Interviewer: How does a small helical binder hold on to a patch where greasy side chains sit among charges and exposed backbone groups that need hydrogen-bond partners? That is the problem on this bacterial thioredoxin.

The target is: MAIQFTDENVNDYIASSRPTLIDCWATWCGPCVRMSPIIDEVAAEFGDKANIGKYNVDEESDLSQQFRIMSIPTILFFKDGKLVDRLAGSQSKATLVDKLNSML

The starting minibinder is: GEARRERLLAEAERLYAELEAAAERGDTDPELYDQLIEAMREFRDAMRAGGLDVEEANSLVGQAEYIERIVQQ

The two are predicted to dock like this:
Amino acid sequence: MAIQFTDENVNDYIASSRPTLIDCWATWCGPCVRMSPIIDEVAAEFGDKANIGKYNVDEESDLSQQFRIMSIPTILFFKDGKLVDRLAGSQSKATLVDKLNSML
Amino acid sequence: GEARRERLLAEAERLYAELEAAAERGDTDPELYDQLIEAMREFRDAMRAGGLDVEEANSLVGQAEYIERIVQQ
Repeated sequence: MAIQFTDENVNDYIASSRPTLIDCWATWCGPCVRMSPIIDEVAAEFGDKANIGKYNVDEESDLSQQFRIMSIPTILFFKDGKLVDRLAGSQSKATLVDKLNSML
Repeated sequence: GEARRERLLAEAERLYAELEAAAERGDTDPELYDQLIEAMREFRDAMRAGGLDVEEANSLVGQAEYIERIVQQ
């Protein structure tokens, strides 16, 4: 299942040894809502190999301010505590899977 | 119909691009953002009054409001 990232937990996941994929979204964002099932599929496919989840920019603020996320959807990819890629806009499952596989 | 929806959406998109450019140049004048956002809402509201799909316009308004929030911090 996709993780619910919050300002309280997200840094623990970022710091872990696994790749972390963070889907930044909000309820008013139509493309974000449509991409949500894709994130769930990717989370199920990767299981314990990666930390995959969603970060609501209306309920949380620290991550979006730190990385100055100016538009959503935005996907952040972390490895070894560092941001290694960010993708703006809607993404296909294949793109997300390919990116995560390159980080294993 | 669809042609009217596309025309109204294009107007909202034009205003969003202007707002985005203001954010990129570091403009923090809240009146500028408020005026652009209100104009965007008017185009969305015209779509709604005409029975047209507003999902894309509503997302643009939400994104504009979000950008203003980030710029003001």

Designer: Every structure and change in binding here is computed, not measured.

Interviewer: Binder A49, on helix 2, has no lasting target contact. Would you estimate that A49->S strengthens, weakens or preserves binding?

Designer: Weakens, by this estimate. The candidate cannot be placed reliably on the target, and the contacts don't explain why.

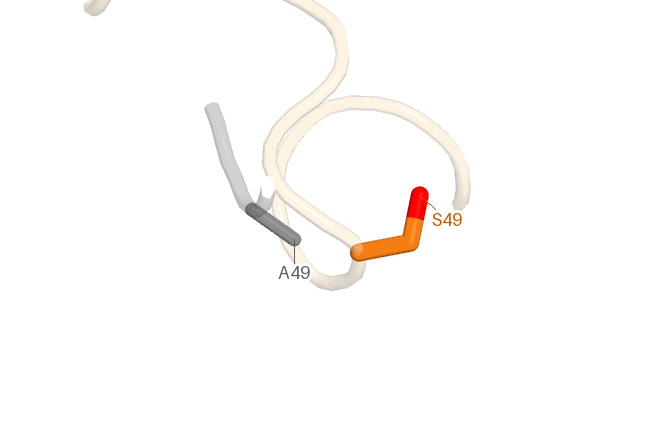
A49->S, with no target residue near enough to draw; close-ups show old side chains in gray, new ones in orange and target residues in blue. Dashes in these pictures mark polar contacts in a single prediction; the text follows the consensus of the predictions, so the two can differ.

Interviewer: On helix 3, G62 grazes target W28, while Y66 rests against target W28, V57, I69 and M70 and hydrogen-bonds to the I69 backbone. Could G62->K with Y66->I cost some grip?

Designer: Yes, the predicted grip loosens, and no dependable binding geometry emerges. Crowding at 62 or losing the ring at 66 could be responsible.

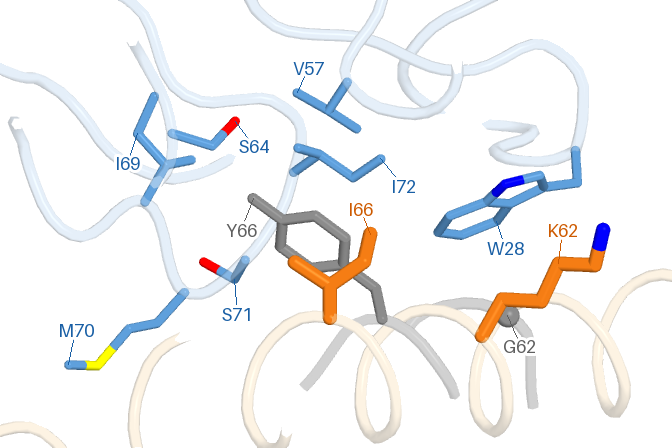
G62->K and Y66->I, with target residues including W28, V57, I69 and M70.

Interviewer: After Y66->H alone, replacing that same ring, how well does it bind?

Designer: Probably less well than before, with its modelled placement uncertain. Histidine covers less surface, which may matter in this sequence.

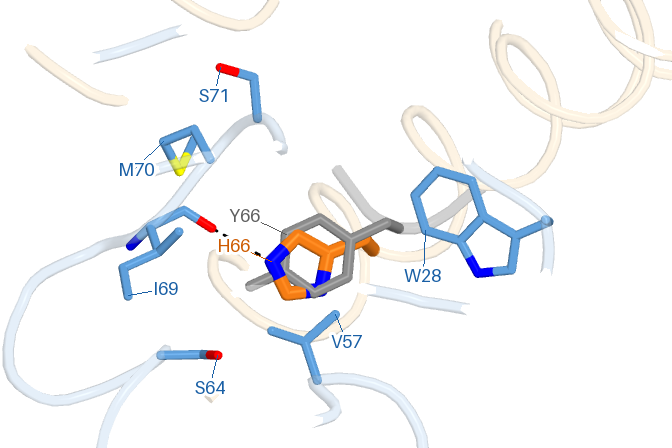
Y66->H, with target residues including W28, V57, I69 and M70.

Interviewer: S59 hydrogen-bonds to the target backbone at W28 and G30. What is your estimate for S59->T?

Designer: Stronger predicted binding, so this becomes the working design. Threonine keeps those bonds, and its extra methyl may help hold the hydroxyl in position.

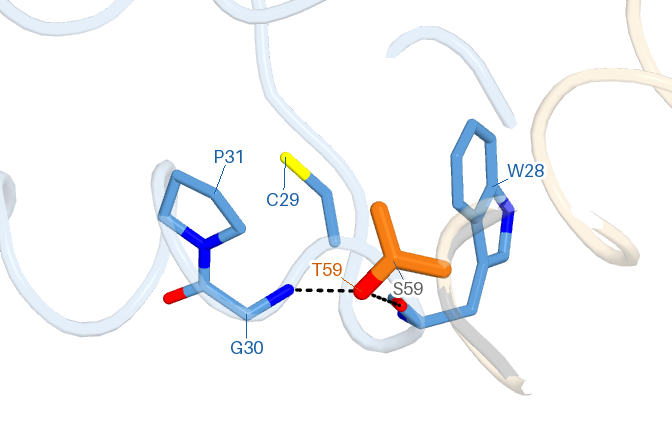
S59->T beside target W28, C29, G30 and P31.

Interviewer: Y66 still lies against its hydrophobic patch, and R69 forms a salt bridge with target D58. Could Y66->H with R69->K loosen the grip?

Designer: No, the modelled grip tightens, and both swaps are kept. H66 touches target W28, V57 and M70 and retains the I69 backbone bond, while K69 bonds to the target's V57 backbone instead of pairing with D58. Binder I70 gains target S64 and Q65, though binder Q63 loses a backbone bond to target M70 and binder Q73 leaves Q65. The helix may be settling differently.

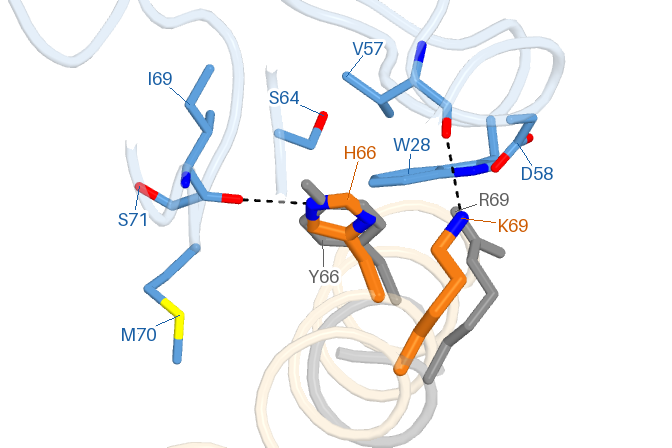
Y66->H and R69->K, with target residues including W28, V57, D58 and I69.

Interviewer: N58 only brushes target W28. After N58->I, how well does the candidate bind?

Designer: Far less well, the prediction says. It yields no trustworthy arrangement of the complex, so the cause is unclear.

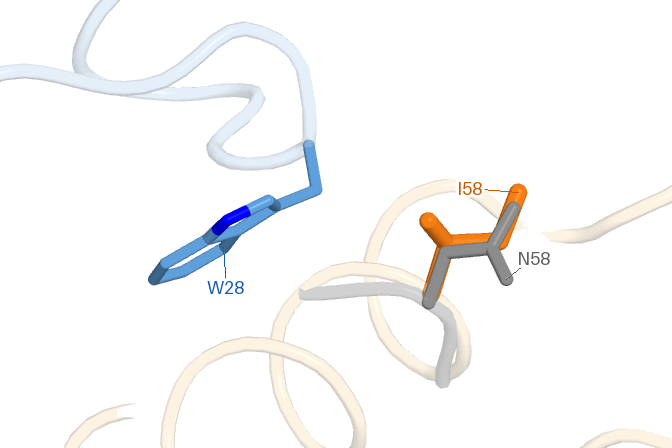
N58->I beside target W28.

Interviewer: H66 contacts target W28, V57, M70 and the I69 backbone. Does H66->Y strengthen, weaken or preserve binding?

Designer: Weakens, by this estimate. Tyrosine keeps those contacts, and binder Q63 and Q73 recover theirs, but K69 loses its backbone bond and I70 leaves target S64 and Q65. Histidine is thus favored alongside T59 and K69, though not in the starting sequence. The better ring apparently depends on its neighbors.

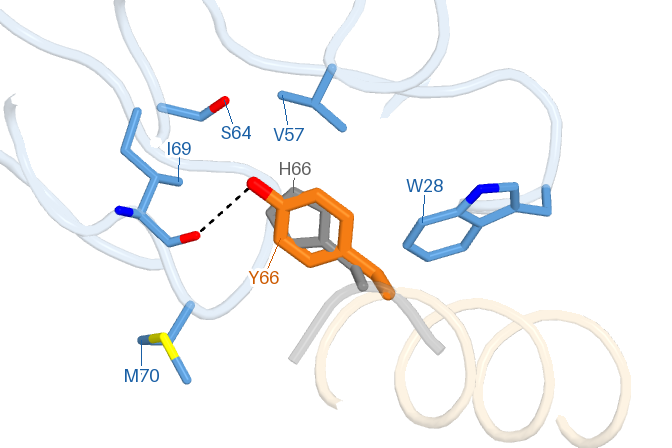
H66->Y amid target W28, V57, S64, I69 and M70.

Interviewer: A23, on helix 1, just reaches target M70. Could A23->F cost some grip?

Designer: Yes, the predicted grip loosens greatly. Phenylalanine lies against target R68 and M70, while target Q65 trades binder I70 for Q73. The added bulk may disturb the seating of helix 3.

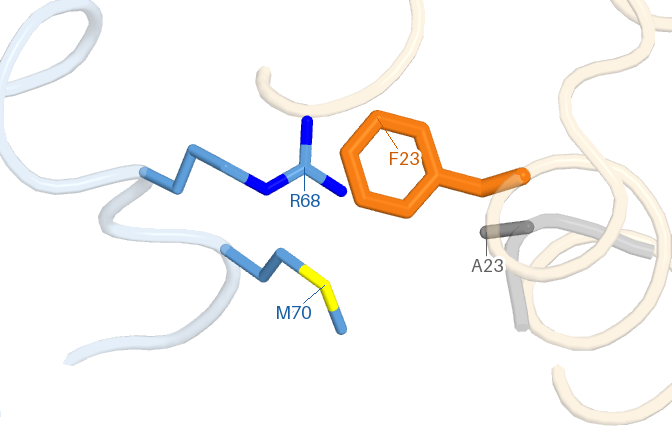
A23->F near target R68 and M70.

Interviewer: E55 touches target G30 and forms a salt bridge with R34. Q63 meets target W28 and S71 and bonds to the I72 backbone. How is binding after E55->D with Q63->S?

Designer: Probably much weaker, as modelled. D55 has no stable contact, and S63 keeps only W28. Both shorter side chains seem to lack reach, but their effects can't be separated.

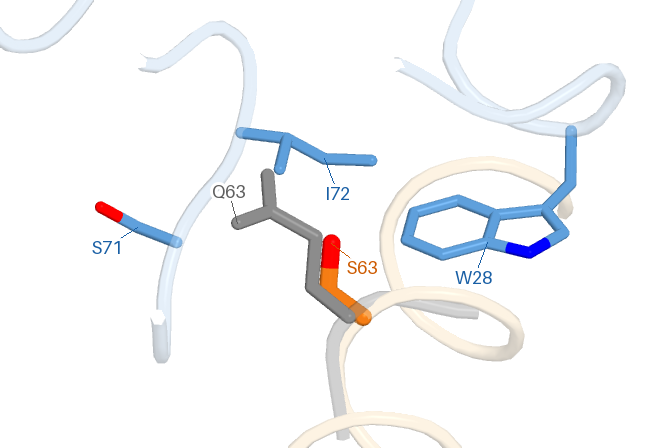
Q63->S with target W28, S71 and I72.

Interviewer: H66 sits against target W28, V57 and M70, bonded to the I69 backbone. Your best estimate for H66->R?

Designer: It weakens binding sharply, by this estimate, leaving no convincing docked structure. A long, charged side chain may fit this hydrophobic patch less well than a ring.

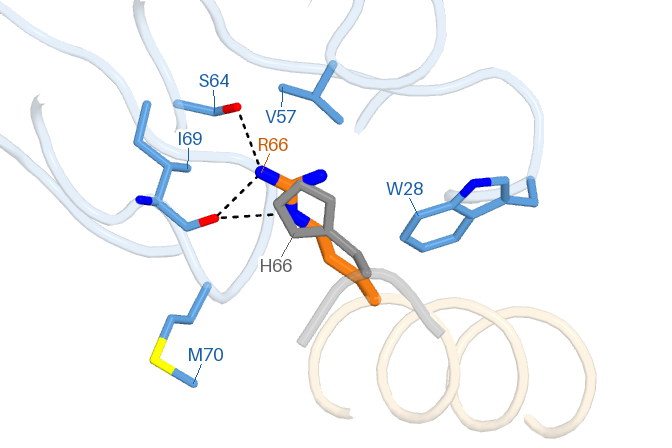
H66->R amid target W28, V57, S64, I69 and M70.

Interviewer: I67 leans on target M70. Could I67->K cost the binder some grip?

Designer: No, the computed grip tightens, and K67 joins the working design. Lysine still leans on M70 and adds a hydrogen bond to its backbone, so a carbon stem with a polar tip seems to suit this spot. Binder Q63, I70 and Q73 gain packing with target I72, R68 and Q65 respectively, while H66 lets go of M70.

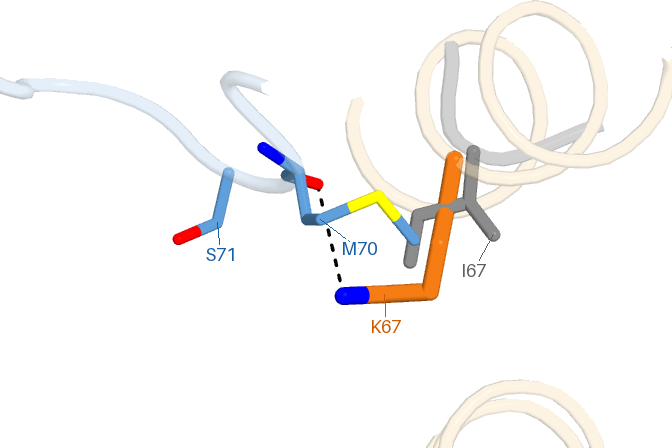
I67->K beside target M70 and S71.

Interviewer: N58 still skims target W28. After N58->I in this working design, how well does it bind?

Designer: Probably about as well as before, by prediction, so N58 stays. Isoleucine nestles against W28 without evident benefit. Its effect differs greatly with and without K67, which may make the interface more tolerant.

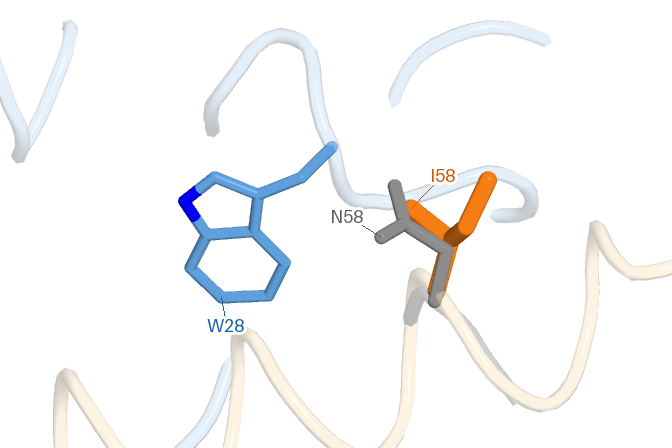
N58->I next to target W28.

Interviewer: The binder's loop residue T28 has no persistent target contact. Does T28->K strengthen, weaken or preserve binding?

Designer: Preserves it, by this estimate, and the swap isn't kept. Lysine finds no steady partner either, which probably explains it.

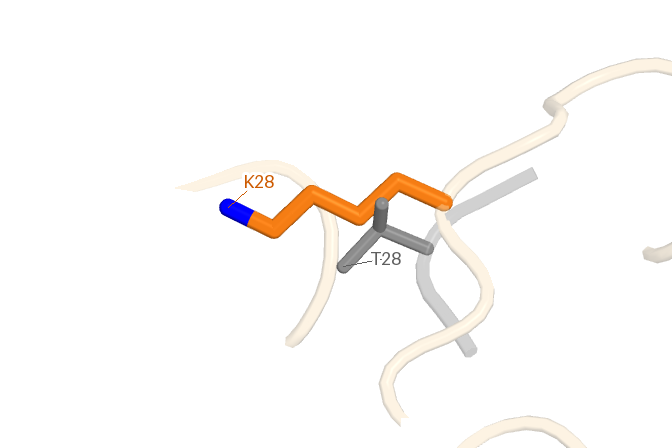
T28->K, with no target residue close enough to show.

Interviewer: V71 makes glancing contact with target M70. Could V71->A loosen the grip?

Designer: Yes, it is predicted to loosen. Alanine grazes target R68 and M70, and binder H66 regains M70, but K67 loses its backbone bond there. Valine may help position that lysine.

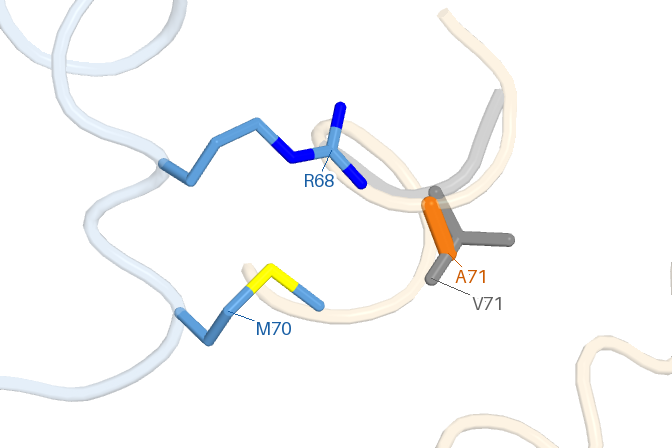
V71->A near target R68 and M70.

Interviewer: G62 scarcely meets target W28. After G62->M, how well does the candidate bind?

Designer: Far less well, in the prediction. Methionine presses on W28 and binder H66 regains target M70, but E55 loses target G30 and R34, and T59 loses its G30 bond. A large side chain here may lever that end of the helix away.

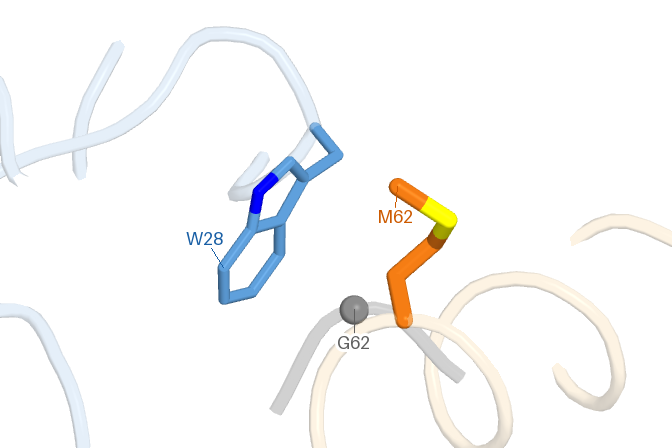
G62->M beside target W28.

Interviewer: T59 bonds to the target backbone at W28 and G30. What do you estimate for T59->S?

Designer: Weaker predicted binding. The bonds survive, but binder E55 slips off target G30. Both directions of this swap favor threonine, perhaps because its methyl steadies the local fit.

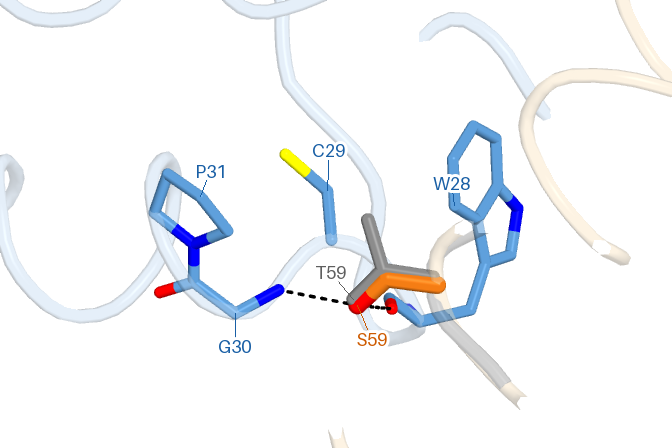
T59->S beside target W28, C29, G30 and P31.

Interviewer: Q63 fits against target W28, S71 and I72 and bonds to the I72 backbone. Could Q63->E cost some grip?

Designer: Yes, the modelled grip loosens a great deal. Glutamate keeps the bond, W28 and S71 but stops packing against I72, while binder H66 regains target M70. The likely cost is burying a charge and giving up the amide's hydrogen-bond donor.

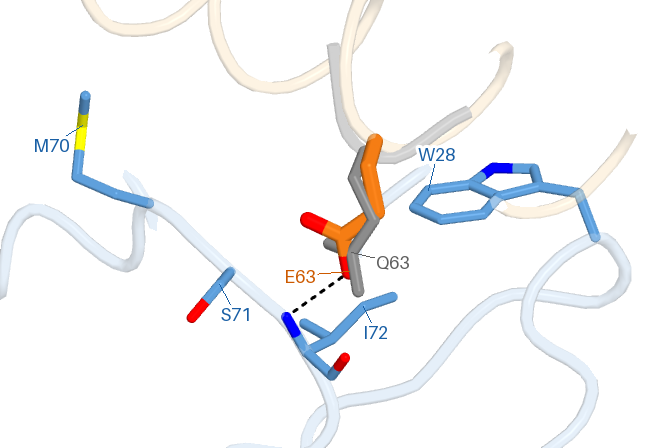
Q63->E with target W28, M70, S71 and I72.

Interviewer: Which design comes out best overall?

Designer: The one carrying S59->T, Y66->H, I67->K and R69->K. It is predicted to bind far better than the start, with a confidently modelled interface.

Its sequence is: GEARRERLLAEAERLYAELEAAAERGDTDPELYDQLIEAMREFRDAMRAGGLDVEEANTLVGQAEHKEKIVQQ

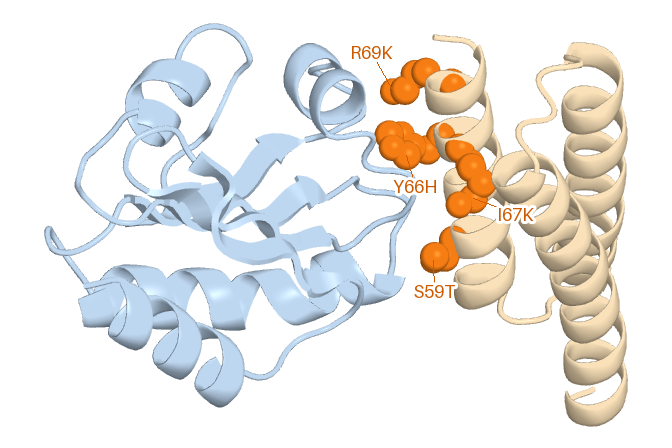
The final complex, with the target pale blue, the binder pale orange and side chains that differ from the start as orange spheres.

Interviewer: What does this target want from a binder?

Designer: The predictions favor a helix that combines packing with hydrogen bonds to the target's exposed loop backbone. On binder helix 3, that means threonine at 59, neutral glutamine at 63, lysine at 67, and a ring at 66, preferably histidine when T59 and K69 accompany it. At one end, E55 reaches target R34. At the other, hydrophobic I70 covers target S64, Q65, R68 and M70, and polar Q73 bonds to Q65.

They disfavor bulk at binder positions 23 and 62, a negative charge at 63, arginine at 66, trimming V71, and shortening 55 and 63 together. A new contact seems worth little if it displaces existing ones, and a swap's predicted effect can change with its neighbors.